# Mutating a nanobody against a sunflower heavy metal-associated domain

The target was a heavy metal-associated domain superfamily protein from Helianthus annuus.

Target sequence: MLQKKIVINIQTNCEKCRTEAMKAAAKALGVNSVEVQGEDKKRMVVIGEGVDAAALTKLVRKKIKNASLEMVQQL

Starting nanobody, numbered sequentially along the chain: QVQLQESGGGLVQAGGSLRLSCAASGHTFSIKLMGWFRQAPGKEREFVGAIDSGDGSTSYADSVKDRFTISRDNAKNTVYLEMNNLKPEDTAVYYCAAVVAPNVSSYSWRFFIYWGQGTQVTVSS

Here is the predicted structure of the unmutated complex.
Amino acid sequence: MLQKKIVINIQTNCEKCRTEAMKAAAKALGVNSVEVQGEDKKRMVVIGEGVDAAALTKLVRKKIKNASLEMVQQL
Amino acid sequence: QVQLQESGGGLVQAGGSLRLSCAASGHTFSIKLMGWFRQAPGKEREFVGAIDSGDGSTSYADSVKDRFTISRDNAKNTVYLEMNNLKPEDTAVYYCAAVVAPNVSSYSWRFFIYWGQGTQVTVSS
């Protein structure tokens, strides 16, 4: 119903770190899907309902310290 | 496609224990993470805990840490949630969830979250 698109920049060349960050994001409240986009795989796109973008970014930072919130869009 | 079937919910006294089961079927090789969420009346669904399909490592929400244990039986494609020292605030519908990566392309990696139907856990004081 109140779906959001949240984009987090993840600046890492570590494939395992990227996969672990996606798993961490999937654990956040309200997340329906997690995708890593781009040929460089530096954009994590999360779709969900009632997702707290700041809390989500903190979860991702536990795996990728330099992760930063790029965008929040109400869908 | 992945299907999840929960069992083991019920009524239990505070301080008691209960074990939930979640059997996965379908394209289970695509499952990367399995776990549990819960939703109490009038509250948002919250993460409880999960187990990694690859290395078996577990993670838990702070509210259930040291009381709940997740384990798996790979031969049965089944994940368990052992709940100990239950409290009334643990009362909720418990949902099994699976994080699935059904395909990988050279341009994107996507995880989908599949849900079971839920099983009621009620903890009386």

All structures and effects on binding were predicted by computer, and none was measured.

## Design 1: S108D

In the nanobody's CDR3, S108 formed a hydrogen bond with target E35. With aspartate there, the modelled interface deteriorated, and the starting design remained the reference. No reliable pose emerged, but repulsion between the new carboxylate and E35 was a plausible cause.

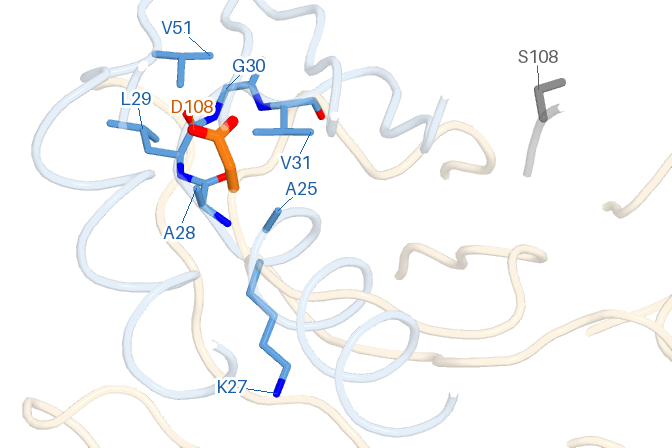
S108D overlaid on the earlier pose, with the old side chain gray, the new one orange and target residues, including K27, A28 and L29, blue. The close-ups each come from a single predicted structure, whose polar contacts are dashed; the discussion ignores those that don't recur across predictions.

## Design 2: W109Y and I113V

CDR3 residue W109 lay against target E15 and M22 and made a backbone hydrogen bond with V36, while I113 touched target A26, V31 and N32. The modelled interface improved, and this design became the reference.

Y109 kept the backbone bond, packed against target E15, V36 and K41, and hydrogen-bonded to E15 and K41. V113 touched target V31 and N32 and paired with the N32 backbone. The added bonds may have outweighed the loss of the one between binder S108 and target E35, though neither mutation could be credited alone.

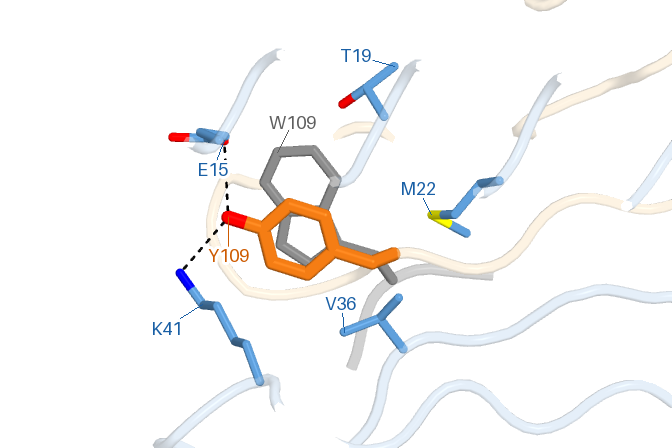
W109Y with target E15, M22, V36 and K41.

## Design 3: L33N and S59Q

Both binder residues met target K27, L33 in CDR1 by packing and S59 in CDR2 through a hydrogen bond. The modelled interface deteriorated sharply. The variant could not be placed with confidence. Possibly the pair removed nonpolar support for the lysine's chain and misplaced its hydrogen-bond partner.

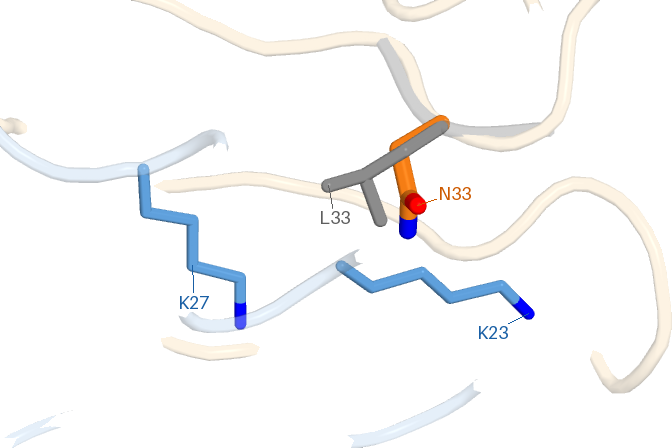
L33N overlaid on the earlier pose, with target K23 and K27.

## Design 4: F112Y and V113I

In CDR3, F112 rested on target S33, and V113 touched target V31 and N32, bonding to the latter's backbone. Adding a hydroxyl at 112 and restoring isoleucine at 113 made the modelled interface deteriorate. Without a trustworthy pose, contacts could not explain the result.

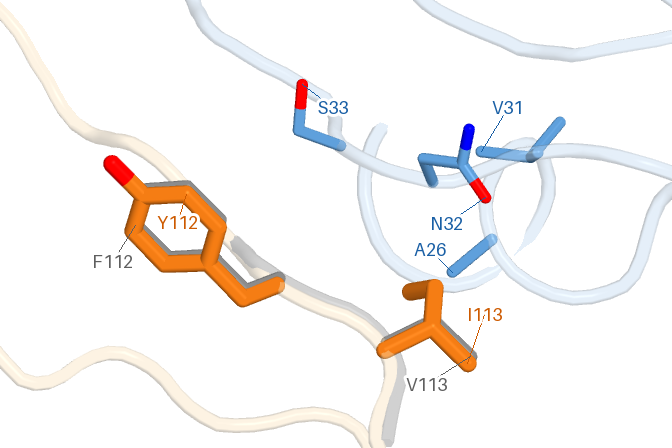
F112Y and V113I with target A26, V31, N32 and S33.

## Design 5: D52E

D52 in CDR2 formed a salt bridge with target K23 while lying near the like charge of target E20. Although the mutation preserved charge, the modelled interface deteriorated greatly. No dependable pose was found. The longer side chain may have fitted K23 poorly or brought its charge closer to E20.

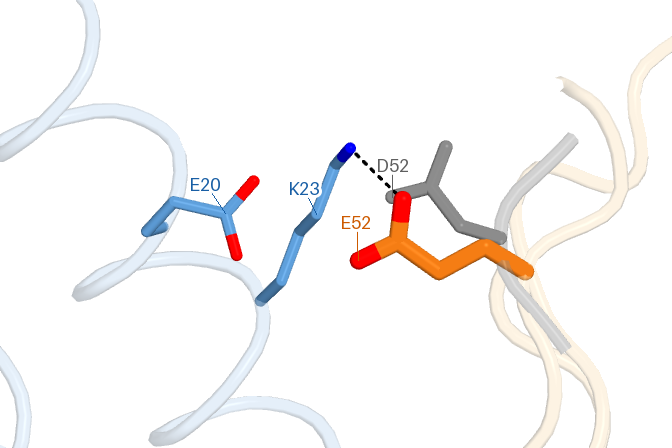
D52E with target E20 and K23.

## Design 6: Y109L

Binder Y109 hydrogen-bonded to target E15 and K41, packed against both and V36, and paired with the V36 backbone. The modelled interface deteriorated with leucine. L109 retained the backbone bond but packed only against target M22, suggesting that tyrosine's reach and hydroxyl were useful here.

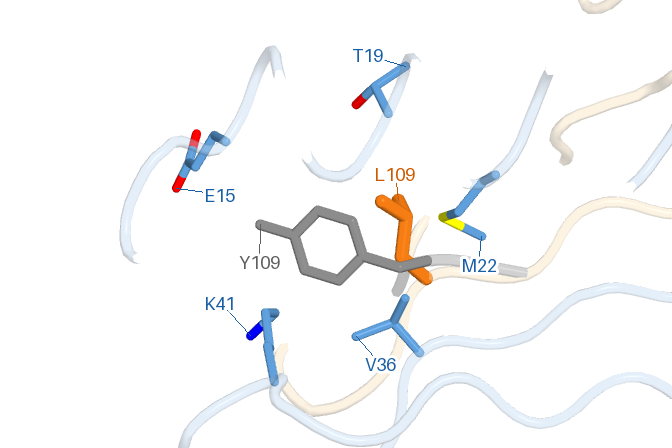
Y109L with target E15, M22, V36 and K41.

## Design 7: P102I and F111W

Within CDR3, P102 had no persistent target contact, whereas F111 lay on target M22 and K23 and paired with the V34 backbone. Together the mutations improved the modelled interface, and both were carried forward.

W111 kept those contacts and also reached target T19, while I102 made no lasting contact. The pose shifted, separating binder R45 from target L29 and binder V113 from target V31. The larger ring probably covered the helix better, but replacing proline could also have altered the loop.

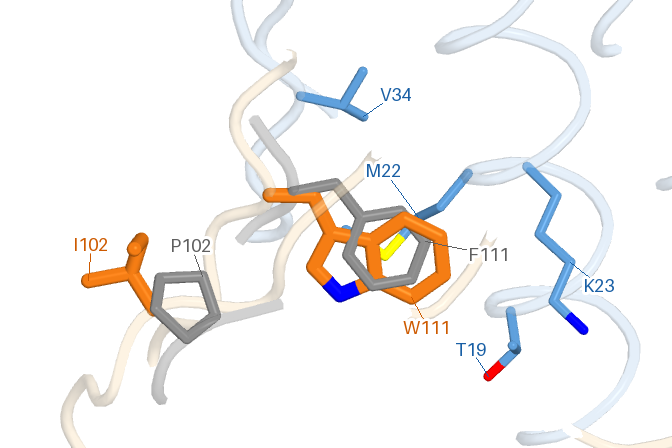
P102I and F111W with target T19, M22, K23 and V34.

## Design 8: Y107F

Y107 in CDR3 leaned on target E39 and shared a backbone hydrogen bond with G38. On removal of its hydroxyl, the modelled interface deteriorated markedly. The pose became uncertain, and the earlier contacts offered no clear reason for so large an effect.

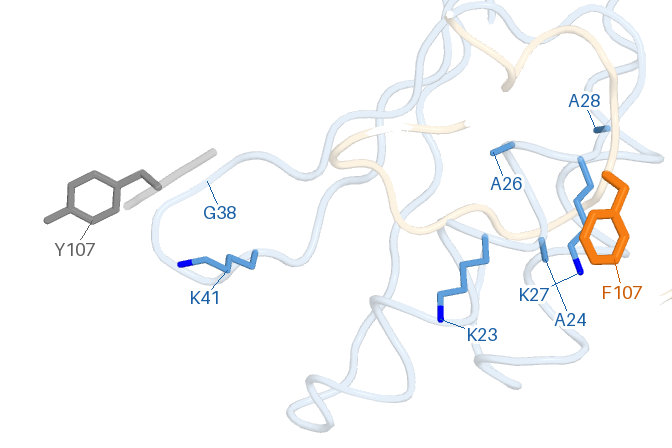
Y107F overlaid on the earlier pose, with target residues including K23, K27, G38 and K41.

## Design 9: Y109K and R110I

Binder Y109 touched target K41 and paired with the V36 backbone, while its neighbour R110 packed against target E35 and formed a salt bridge with it. The modelled interface deteriorated. K109 kept only the backbone bond, and I110 touched target S33 and E35 without a charge pair. Lost ring packing, a positive charge near K41 or the missing bridge could each have contributed.

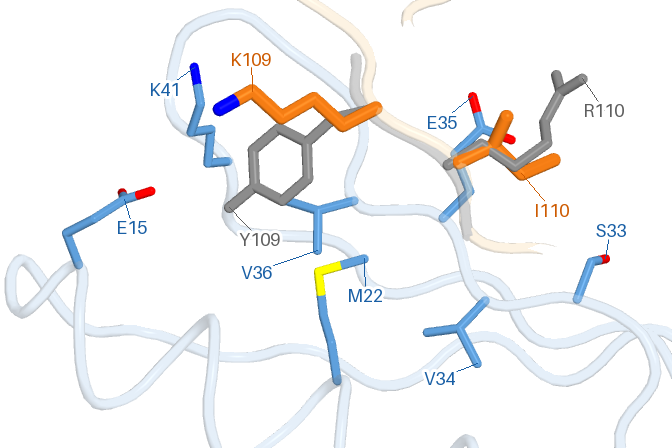
Y109K and R110I with target S33, E35, V36 and K41.

## Design 10: L33F and Y107R

Binder L33 contacted target K23 and K27, and Y107 engaged target E39 and the G38 backbone. This pair caused the modelled interface to deteriorate. F33 added contact with target A26, but R107 only grazed the target from V36 to E39 and at K41. The lost hold on that loop seemed the likelier cause, although the mutations were not separated.

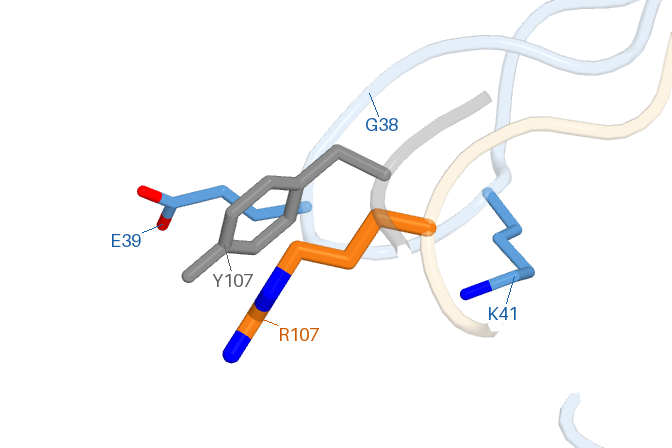
Y107R with target G38, E39 and K41.

## Design 11: F112Q

The ring of binder F112 sat against target S33. Glutamine improved the modelled interface and was kept in the new reference. Q112 hydrogen-bonded to the backbone of target N32, and binder R110 gained contact with S33. An amide apparently suited this polar stretch of strand better than a nonpolar ring.

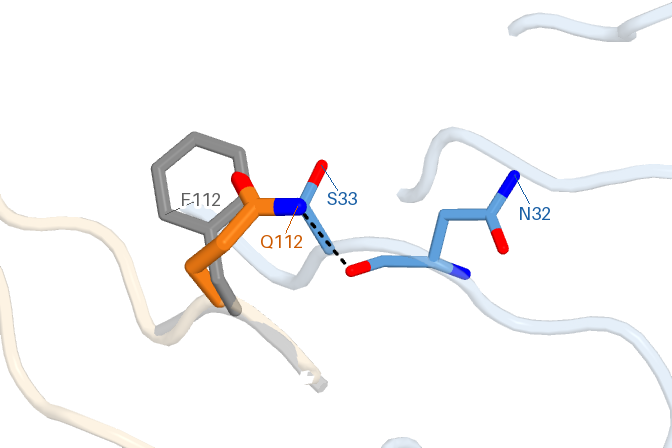
F112Q with target N32 and S33.

## Design 12: L33F and R110L

In this reference, binder L33 touched target K23 and K27, and R110 lay against target S33 and E35 without a salt bridge. The modelled interface was essentially unchanged, so neither mutation was kept. F33 again added target A26, while L110 touched only E35. Binder S108 and Y109 lost packing with target Q37 and V36, respectively, so gains and losses may have cancelled.

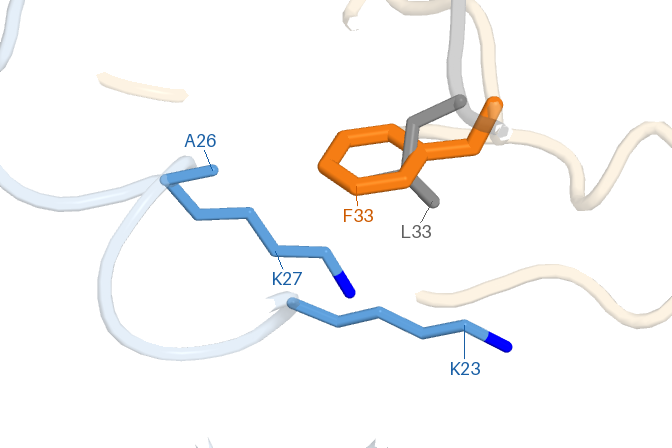
L33F with target K23, A26 and K27.

## Design 13: Y107F

This mutation recurred, now alongside Q112, with binder Y107 still touching target E39 and bonded to the G38 backbone. The modelled interface stayed about level, and the reference was retained. F107 preserved both contacts, suggesting that the hydroxyl was dispensable here. The contrast with design 8 remained unexplained.

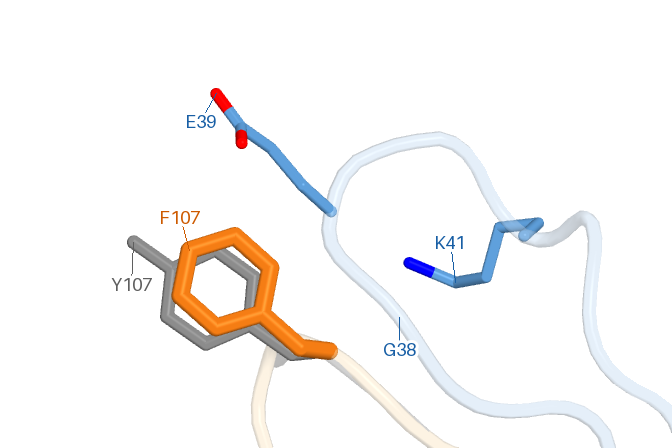
Y107F with target G38, E39 and K41.

## Design 14: A50G and S108E

A50 in CDR2 only brushed target K27, while binder S108 hydrogen-bonded to target E35 and packed against E35 and Q37. The modelled interface deteriorated. G50 had no stable contact, and E108 still touched Q37 but placed its negative charge near E35. Repulsion would agree with design 1, though the glycine might also have mattered.

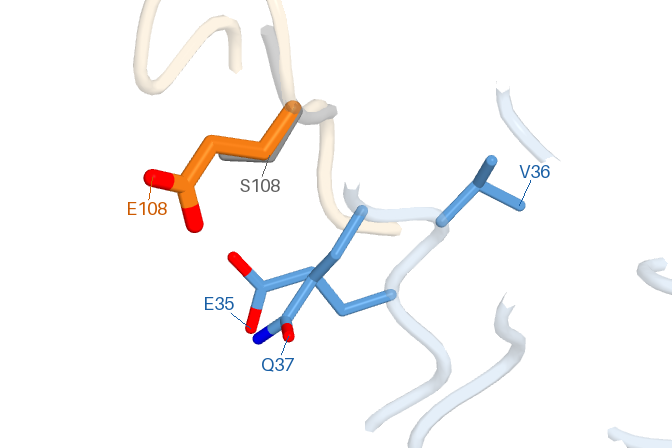
S108E with target E35, V36 and Q37.

## Design 15: V113H

Binder V113 touched target N32 and paired with its backbone. With histidine the modelled interface improved, giving a new reference.

H113 kept the pairing, made further hydrogen bonds to the backbone of target A26 and N32, and packed against A26, V31 and N32. Framework W115 also gained a hydrogen bond to target N32. The imidazole likely helped by filling the space between helix and strand while satisfying polar backbone groups.

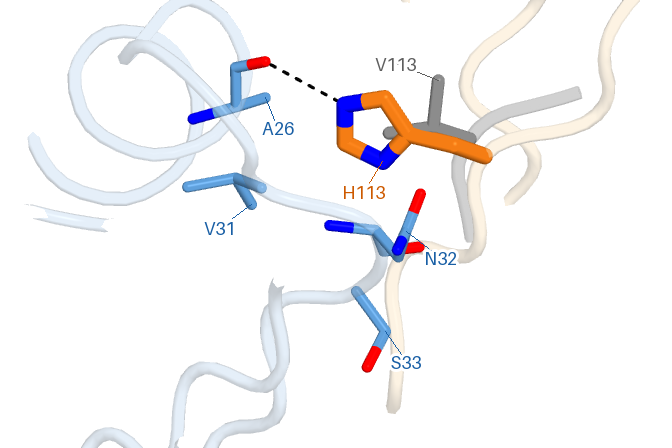
V113H with target A26, V31, N32 and S33.

## Design 16: S108M and R110Y

Binder S108 rested on target Q37, and R110 contacted target S33 and E35, once again forming a salt bridge with E35. The modelled interface deteriorated severely. M108 packed against E35 instead of Q37, and Y110 kept the packing but not the bridge, although binder Y109 gained a hydrogen bond to target E15. Since leucine had been tolerated at 110 in design 12, added bulk around E35 may have mattered alongside the lost charge.

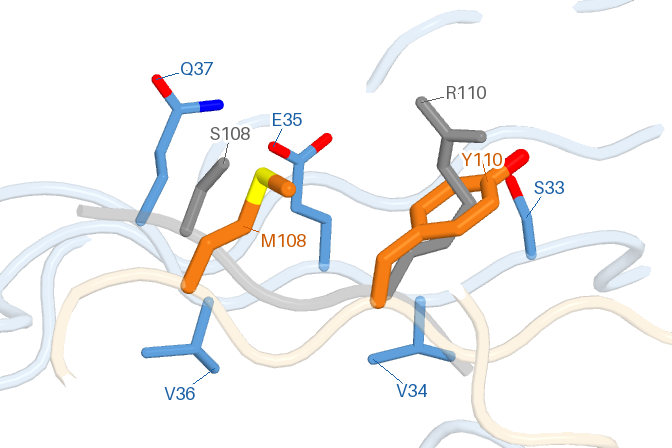
S108M and R110Y with target S33, E35 and Q37.

## Design 17: H113W

Binder H113 nestled against target A26, V31 and N32, bonding to the backbone of A26 and N32. The modelled interface deteriorated with tryptophan. W113 kept the A26 bond and the backbone pairing, but lost V31 and the additional N32 bond. Binder L33, V99 and W115 also lost their respective contacts with target K23, A26 and N32, suggesting that the ring was too large.

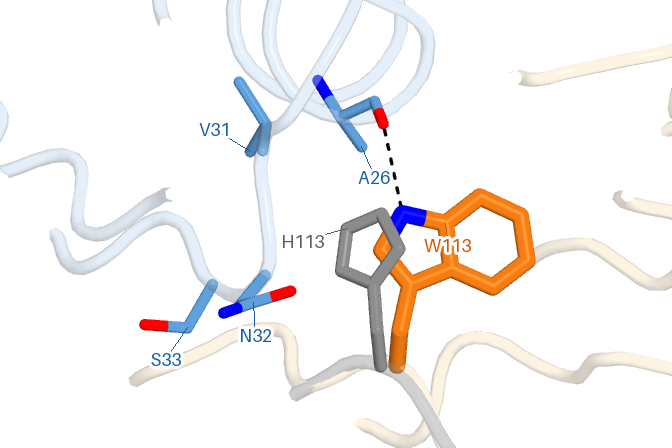
H113W with target A26, V31, N32 and S33.

## Design 18: Q112L and H113W

Binder Q112 and H113 both hydrogen-bonded to the backbone of target N32, with H113 also engaging A26 and V31. Replacing both made the modelled interface deteriorate steeply. L112 touched target S33 without a hydrogen bond, W113 behaved as before, and binder V99 and W115 again lost their contacts. The larger decline than with H113W alone suggested that glutamine's bond was valuable.

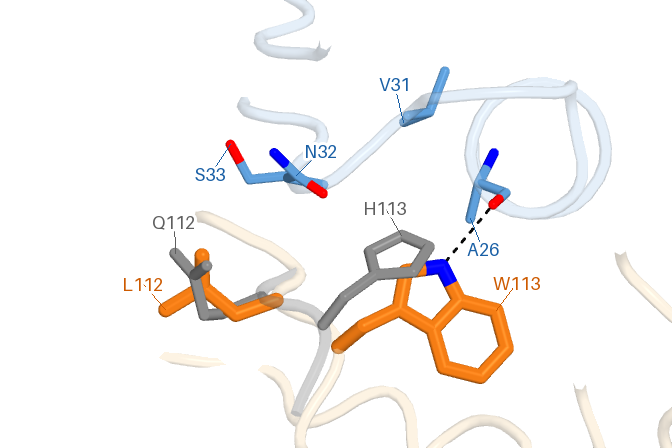
Q112L and H113W with target A26, V31, N32 and S33.

## The final design and what the predictions favored

Design 15 was the best overall, carrying P102I, W109Y, F111W, F112Q and I113H, the last by way of valine. Its modelled interface was confidently predicted and greatly improved over the start.

Final sequence: QVQLQESGGGLVQAGGSLRLSCAASGHTFSIKLMGWFRQAPGKEREFVGAIDSGDGSTSYADSVKDRFTISRDNAKNTVYLEMNNLKPEDTAVYYCAAVVAINVSSYSYRWQHYWGQGTQVTVSS

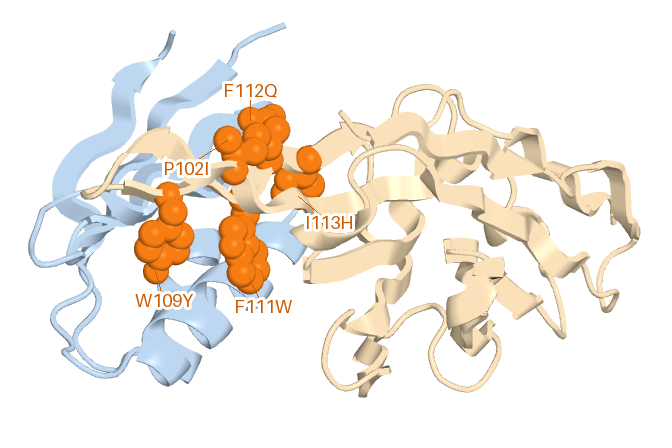
The final complex, with the target pale blue, the binder pale orange and side chains that differ from the start as orange spheres.

The predictions favored a CDR3 running along the target's strand and adjoining loop, with binder positions 107, 109, 111 and 113 pairing with the backbone of target G38, V36, V34 and N32. On that scaffold they favored an aromatic ring at 107, most safely tyrosine, a small serine at 108 and tyrosine at 109. Arginine at 110 complemented target E35, though it was not always essential. Tryptophan at 111 covered the helix, but was tested only with P102I. The clearest single gains came from polar side chains that bonded to target backbone: glutamine at 112 and histidine at 113.

Outside CDR3, the predictions favored keeping binder L33, D52 and S59 around target K23 and K27. They argued against an acid at 108, a longer acid at 52, nonaromatic residues at 109, bulky replacements at 108 and 110 together, and a ring as large as tryptophan at 113.